A phenylalanine on one of the target's helices, grouped with valines and an isoleucine in a hydrophobic patch, is the most distinctive residue of this site. The target is a YheU family protein from Gammaproteobacteria, possibly a single domain of it, and the binder is a nanobody. All structures and effects here come from computation, not from experiment.

Target: MIIPYEQLHPDTLNALIEEFVSRDGTDYGTNEISLAAKVEQVRCKLAAGEAVILFSESKGLCNIVHKDML

Starting nanobody: QVQLVESVGGLVQPGDSLRLSCAASGPNYHEYNFAWFRQVPGKEREFVSHIDRLFLEDYADSVEGRFTISRDSAKRTVYLQMNTLAPEDTAAYYCAARRPTRLSPLDAKYYDSWGQGTLVTVSS

Predicted structure:
Amino acid sequence: MIIPYEQLHPDTLNALIEEFVSRDGTDYGTNEISLAAKVEQVRCKLAAGEAVILFSESKGLCNIVHKDML
Amino acid sequence: QVQLVESVGGLVQPGDSLRLSCAASGPNYHEYNFAWFRQVPGKEREFVSHIDRLFLEDYADSVEGRFTISRDSAKRTVYLQMNTLAPEDTAAYYCAARRPTRLSPLDAKYYDSWGQGTLVTVSS
């Protein structure tokens, strides 16, 4: 199920983006300053419709994926 | 495992543009992050650019604003558009791939798959 990113509370959206950037699909190693830059890039991808939020009812989890995976 | 093949490079003049492509064959293209590195004889491979599974881009300071990395899911290809080329951009360019990891994308040792390299020469 695709969730419009605008429907999430700002804090919930930020936490989801930070989790993605820190664990899945981004790689920053010891470069923690670039984490904020990566978070902003994901926000831009969501705003442009190039990334989407998927909710799995069976797992109760949200993921961020590129639209090409749909 | 992914196999990588770079396009033919070239000899260009300062200020010219050149586009490199890297064909990625094998299963699981969508699961890889890709990067470009370059190497001048006598030096270590230098990070140029990285693109992840969300198409997020990273660049070395020396190329930011001039080079653009992209990926095309349908063609299973990674590109490096190099604009405003200068003699200091002369190098062998390598396409590299790895699965997502928390380890630094800047370090060549964390990449599992490499192309054979292609020479780009920017003359005066």

Numbering runs sequentially along each chain, not by an antibody scheme. The nanobody's CDR2 loop meets the patch around the target's F20, while CDR3 lies along the target's stretch from S22 to Y28. Every mutation is in the binder and is judged against the best design so far.

## Trial 1: L103W

L103, in CDR3, only grazes the target's D27. Replacing it with tryptophan is predicted to be neutral. W103 brushes the target's G25 instead, so the large ring apparently finds little to rest on. Leucine stays.

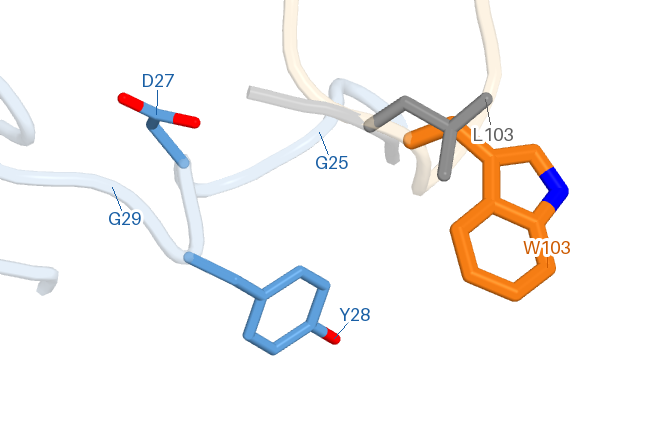
Binder mutation L103W near target G25, D27, Y28 and G29, with the old side chain gray, the new one orange and the target's residues blue. The close-ups each come from a single predicted structure, whose polar contacts are dashed; the description keeps to bonds found in a majority of the models.

## Trial 2: N33F

N33, in CDR1, has no consistent contact with the target. Phenylalanine here is expected to hurt and is rejected. The mutant has no reliably placed complex, so contacts cannot explain the result. A bulky ring may crowd the neighboring binding loops.

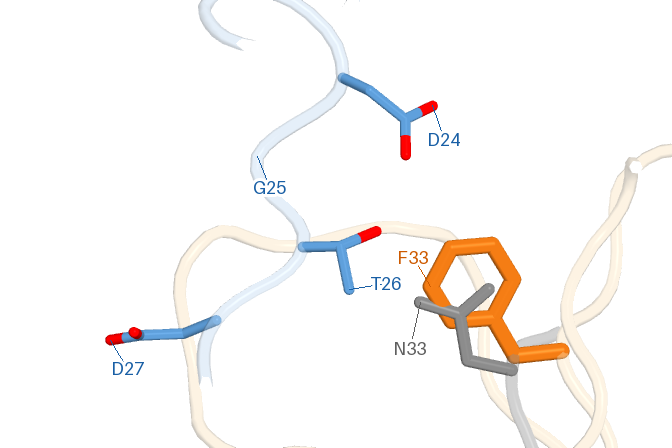
N33F with target D24, G25, T26 and D27.

## Trial 3: S104P

The CDR3 residue S104 lightly touches the target's D27, Y28 and G29. Proline is computed to make no real difference. P104 makes no lasting contact, although the binder's P100 now rests against the target's D24. The serine seems to contribute little, but it remains.

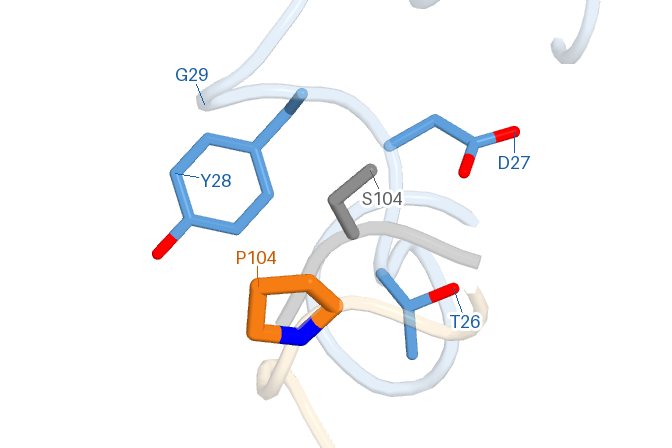
S104P beside target T26, D27, Y28 and G29.

## Trial 4: R98H

R98, near the start of CDR3, does not steadily engage the target. A change to histidine is predicted to be harmless. H98 also stays clear, and a new salt bridge between the binder's R102 and the target's E19 brings no net gain. The mutation is not kept.

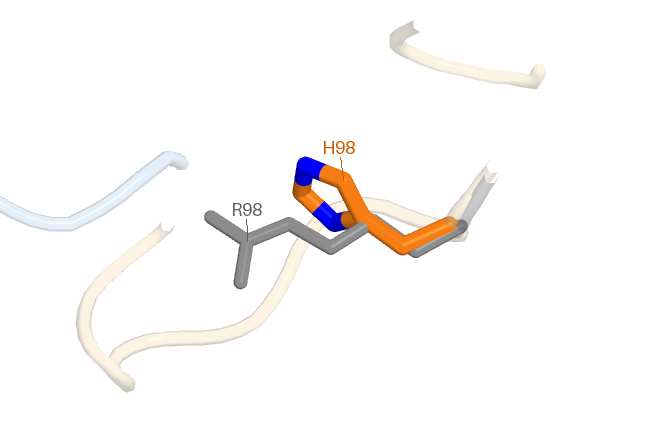
R98H, with the old binder laid onto the new pose and no target residue near enough to draw.

## Trial 5: L54Y

L54, in CDR2, sits in the hydrophobic patch against the target's F20, V42, I64, V65 and H66. Tyrosine is expected to reduce affinity, and leucine is retained. No dependable binding mode emerges for the mutant. A long ring tipped with a hydroxyl is probably too large and too polar for this space.

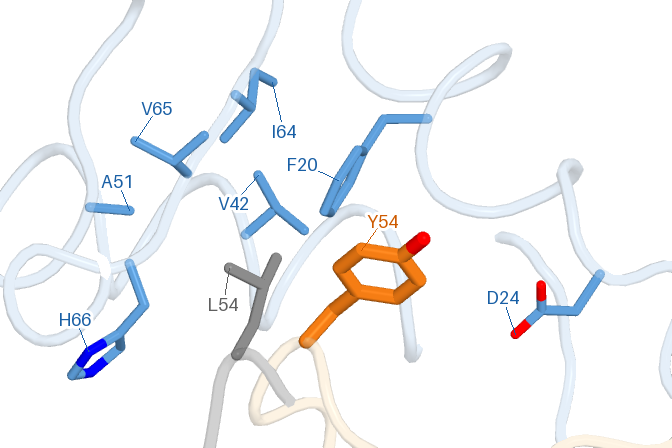
L54Y among target F20, D24, V42, A51, I64, V65 and H66.

## Trial 6: F55L

Next along CDR2, F55 lies against the target's H66. The swap to leucine is computed to be unfavorable and is discarded. The model can no longer place the binder with confidence. Leucine is still hydrophobic, which suggests that the histidine is better matched by a broad, flat ring.

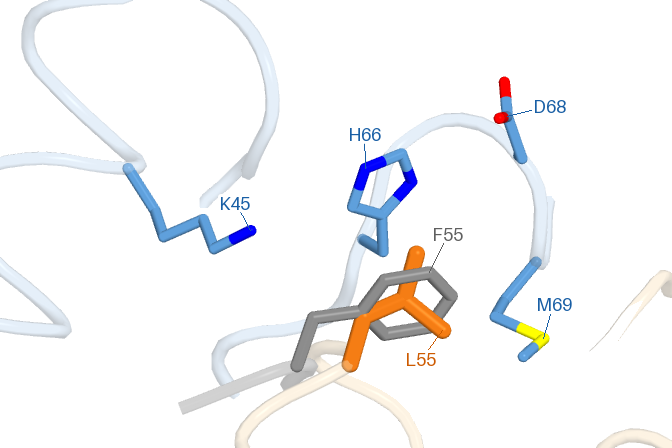
F55L with target K45, H66, D68 and M69.

## Trial 7: P105F

P105, in CDR3, rests on the target's Y28. Phenylalanine is predicted to be helpful, and this becomes the best design so far.

F105 keeps the contact with Y28, plausibly offering it more surface, and removing proline may also let the loop settle differently. Elsewhere, the binder's N33 and R102 gain hydrogen bonds to the target's D24 and S22, respectively. The improvement comes despite the binder's R53 moving close to the target's R23, another positive charge.

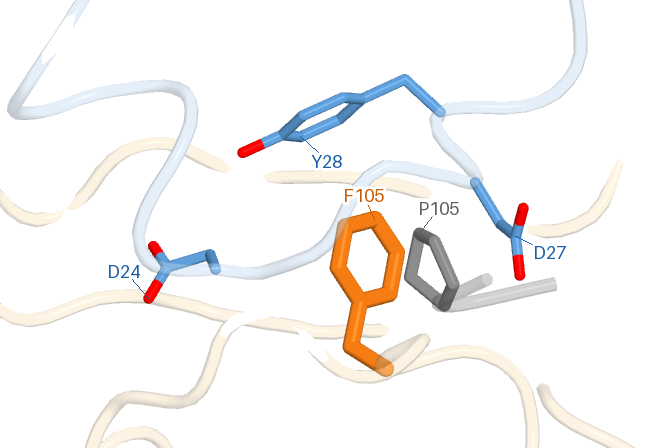
P105F near target D24, D27 and Y28.

## Trial 8: R102Y

R102, in CDR3, hydrogen bonds to the target's S22 and makes a backbone-to-backbone hydrogen bond with R23. Tyrosine is expected to enhance affinity greatly, so it is carried forward with F105.

Y102 hydrogen bonds to the target's E19 and lies against S22 and R23. The likely advantage is that a neutral ring can cover R23 without charge repulsion while its hydroxyl reaches the glutamate. Other contacts shift too: the binder's D52 meets the target's D24, P100 meets R23, and L54 gains a backbone hydrogen bond to K45. F105 loses its packing against Y28 in this model.

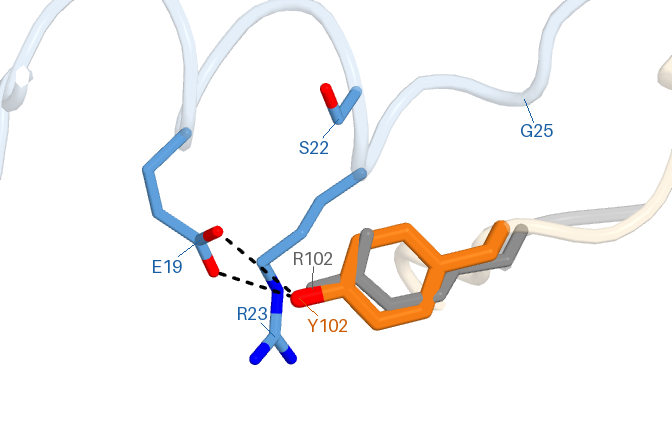
R102Y beside target E19, S22, R23 and G25.

## Trial 9: F55G

Glycine removes the CDR2 side chain that covers the target's H66. This is predicted to be very harmful, and F55 stays. As with leucine, no trustworthy complex is obtained. Both results fit a need for the ring, and glycine may also loosen the loop that carries L54.

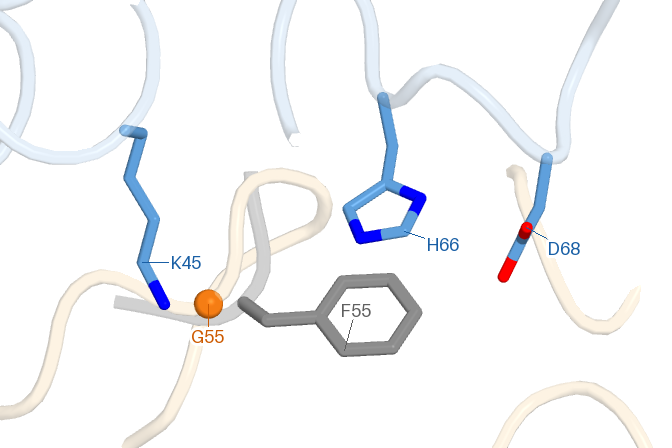
F55G with target K45, H66 and D68.

## Trial 10: Y102W

The binder's Y102 bonds to the target's E19 and covers S22 and R23. Tryptophan is computed to be strongly unfavorable and is rejected.

W102 only skims S22, R23 and G25, and the bond to E19 is gone. Also lost are the binder's D52 contact with D24 and the L54 backbone bond to K45. An aromatic ring alone is evidently insufficient, and tyrosine's size and hydroxyl probably account for its better fit.

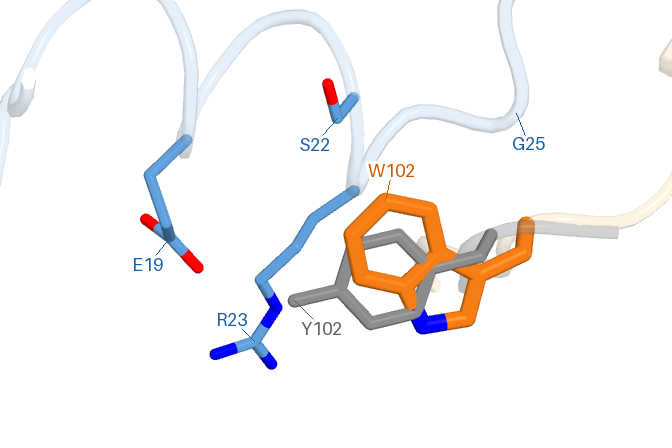
Y102W beside target E19, S22, R23 and G25.

## Trial 11: L54I

The binder's L54 now touches the target's F20, V42, A51, I64, V65 and H66, with a backbone hydrogen bond to K45. Isoleucine is expected to help, and it joins Y102 and F105 in the best design so far.

I54 keeps the hydrophobic partners, gives up H66, and packs against K45 in place of the hydrogen bond. The binder's D52 also reaches F20. Since isoleucine and leucine are the same size, branching nearer the backbone probably fits the patch better, without the bulk of tyrosine.

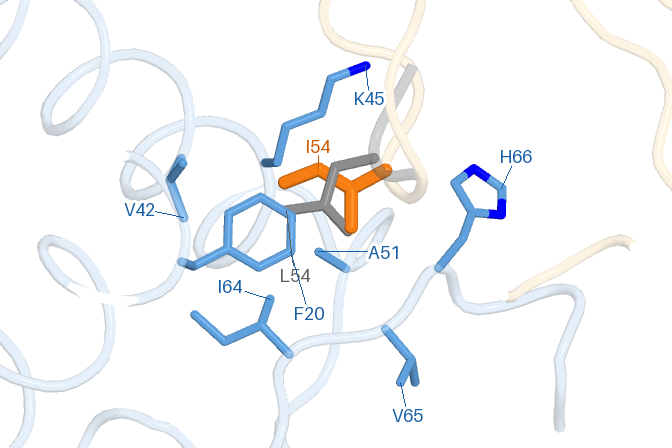
L54I among target F20, V42, K45, A51, I64, V65 and H66.

## Trial 12: S104T

In CDR3, S104 now just brushes the target's T26. Threonine is expected neither to help nor to hurt, and is not adopted. T104 has only glancing contact with G25 and T26. Together with the proline result, this suggests a tolerant position at the rim.

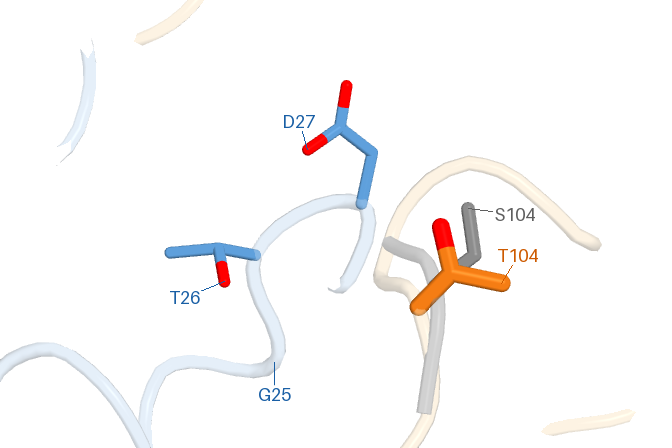
S104T near target G25, T26 and D27.

## Trial 13: L106A

L106, in CDR3, leans on the target's Y28. Trimming it to alanine is predicted to be harmless. A106 has no steady contact, so the leucine's packing appears to be worth little. With nothing gained, leucine remains.

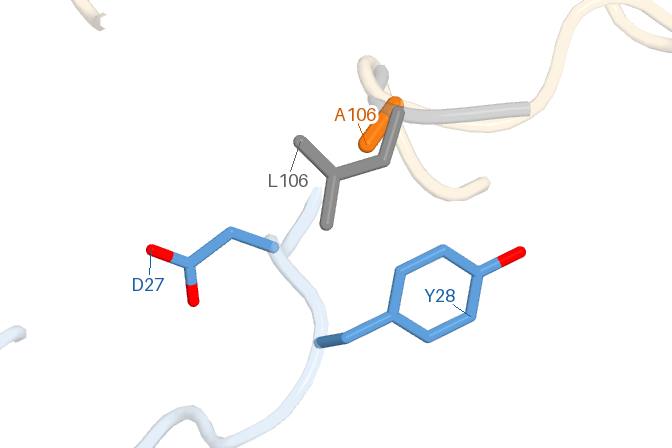
L106A with target D27 and Y28.

## Trial 14: D112S

D112, late in CDR3, has no regular partner on the target. The computed effect of serine is neutral, and the design is left unchanged. S112 makes no contact either, so the lost charge is presumably too distant to matter.

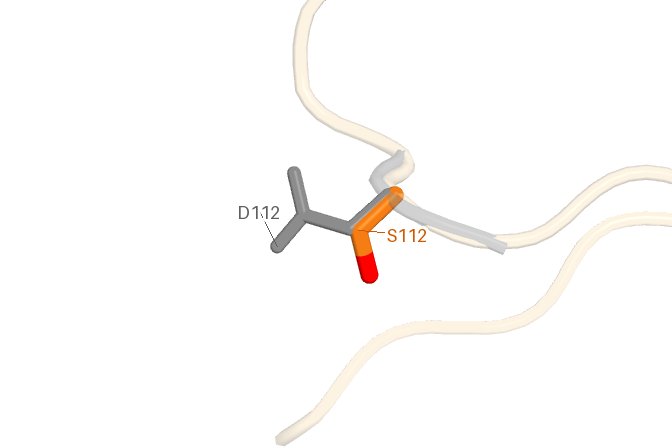
D112S, with no target residue close enough to be shown.

## Trial 15: L106K

Lysine puts a positive charge where the binder's L106 meets the target's Y28. Affinity is expected to stay about the same. K106 only grazes the target's D27 and forms no salt bridge, perhaps because its flexible tip stays in water. It is not carried forward.

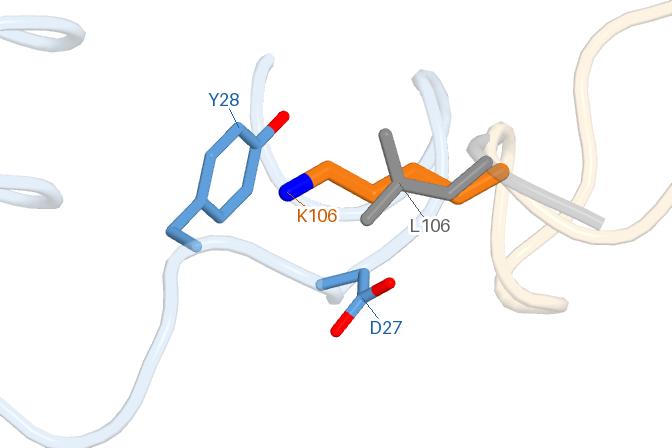
L106K with target D27 and Y28.

## Trial 16: Y59N

Y59, at the end of CDR2, makes no sustained contact with the target. Asparagine is predicted to be harmless but offers no gain, so tyrosine stays. N59 likewise has no partner, consistent with a position outside the interface.

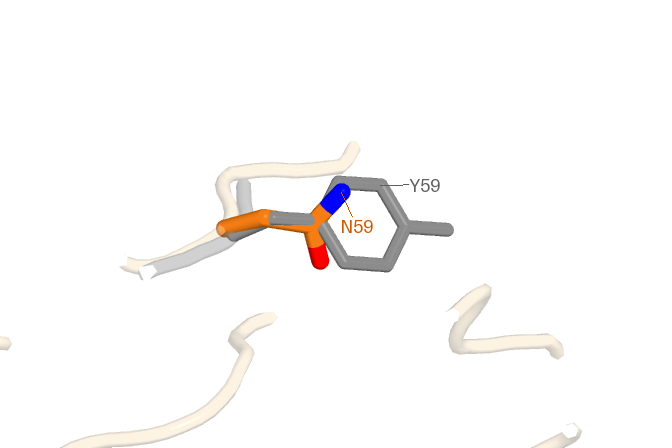
Y59N, with no target residue within drawing range.

## Trial 17: L106E

Glutamate places a negative charge at the binder's L106, the neighbor of the target's Y28. This is computed to be neither favorable nor unfavorable, and is not kept.

E106 has no stable contact, while the binder's S104 and F105 gain backbone hydrogen bonds to the backbone of the target's G25. Small, positive and negative replacements all fare alike, which suggests that this side chain is largely exposed.

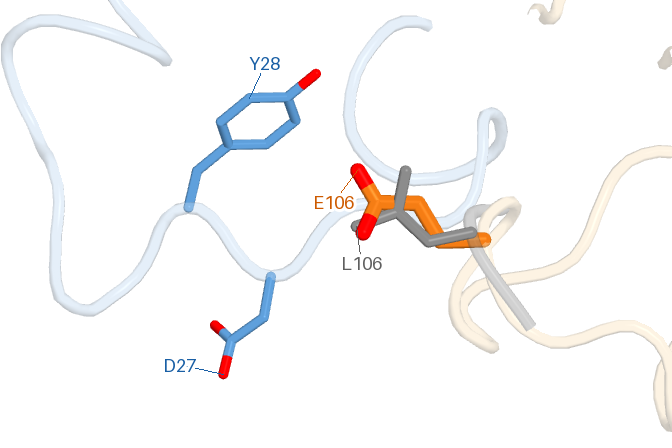
L106E with target D27 and Y28.

## Trial 18: H30I

H30, in CDR1, sits against the target's D68 and M69. Isoleucine is expected to leave affinity essentially unchanged, so histidine remains.

I30 keeps M69 but loses D68. The binder's E31 also reaches M69, and its R53 again approaches the target's R23. These small gains and losses may cancel.

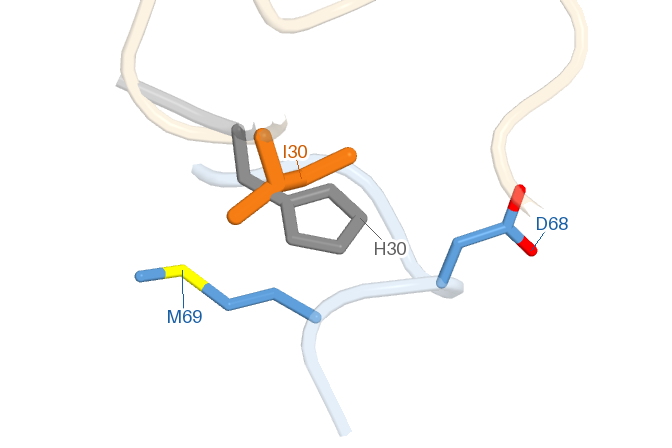
H30I beside target D68 and M69.

## Trial 19: F55G

Glycine again replaces the binder's F55, which rests on the target's H66, this time with I54 next door. The mutation is expected to hurt severely and is rejected. Once more the binder cannot be placed reliably, so the improved neighbor does not appear to compensate for the missing ring.

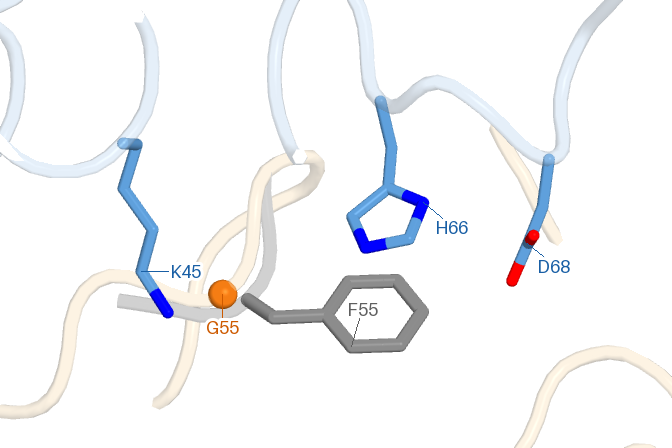
F55G near target K45, H66 and D68.

## What this target wants

The best design overall is L54I/R102Y/P105F. It is predicted to bind far better than the starting nanobody, although its modelled interface is only moderately confident.

Final nanobody: QVQLVESVGGLVQPGDSLRLSCAASGPNYHEYNFAWFRQVPGKEREFVSHIDRIFLEDYADSVEGRFTISRDSAKRTVYLQMNTLAPEDTAAYYCAARRPTYLSFLDAKYYDSWGQGTLVTVSS

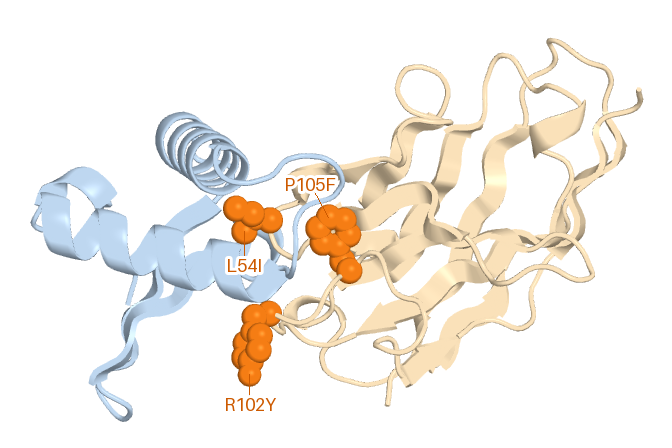
The whole final complex, with the target pale blue, the binder pale orange and the side chains that differ from the start as orange spheres.

In CDR2, the predictions favor a compact, branched hydrophobic residue at position 54, ideally isoleucine, against the target's F20, V42, A51, I64 and V65. Beside it, they favor phenylalanine at 55 against the target's H66.

In CDR3, they favor phenylalanine at 105, which in the final model lies along the target's G25 to Y28. Tyrosine at 102 gives the largest predicted gain. Its contacts with the target's E19, S22 and R23 appear when it is introduced but are not evident in the final model, so that explanation remains tentative.

The binder's L56 against the target's Q41 and K45, its D58 salt bridge to K38, and its S73 hydrogen bond to D68 are present at both start and finish, but their importance is untested. The substitutions tried at binder positions 30, 59, 98, 103, 104, 106 and 112 matter little. The predictions argue against phenylalanine at 33, tyrosine at 54, tryptophan at 102, and trading the ring at 55 for leucine or glycine.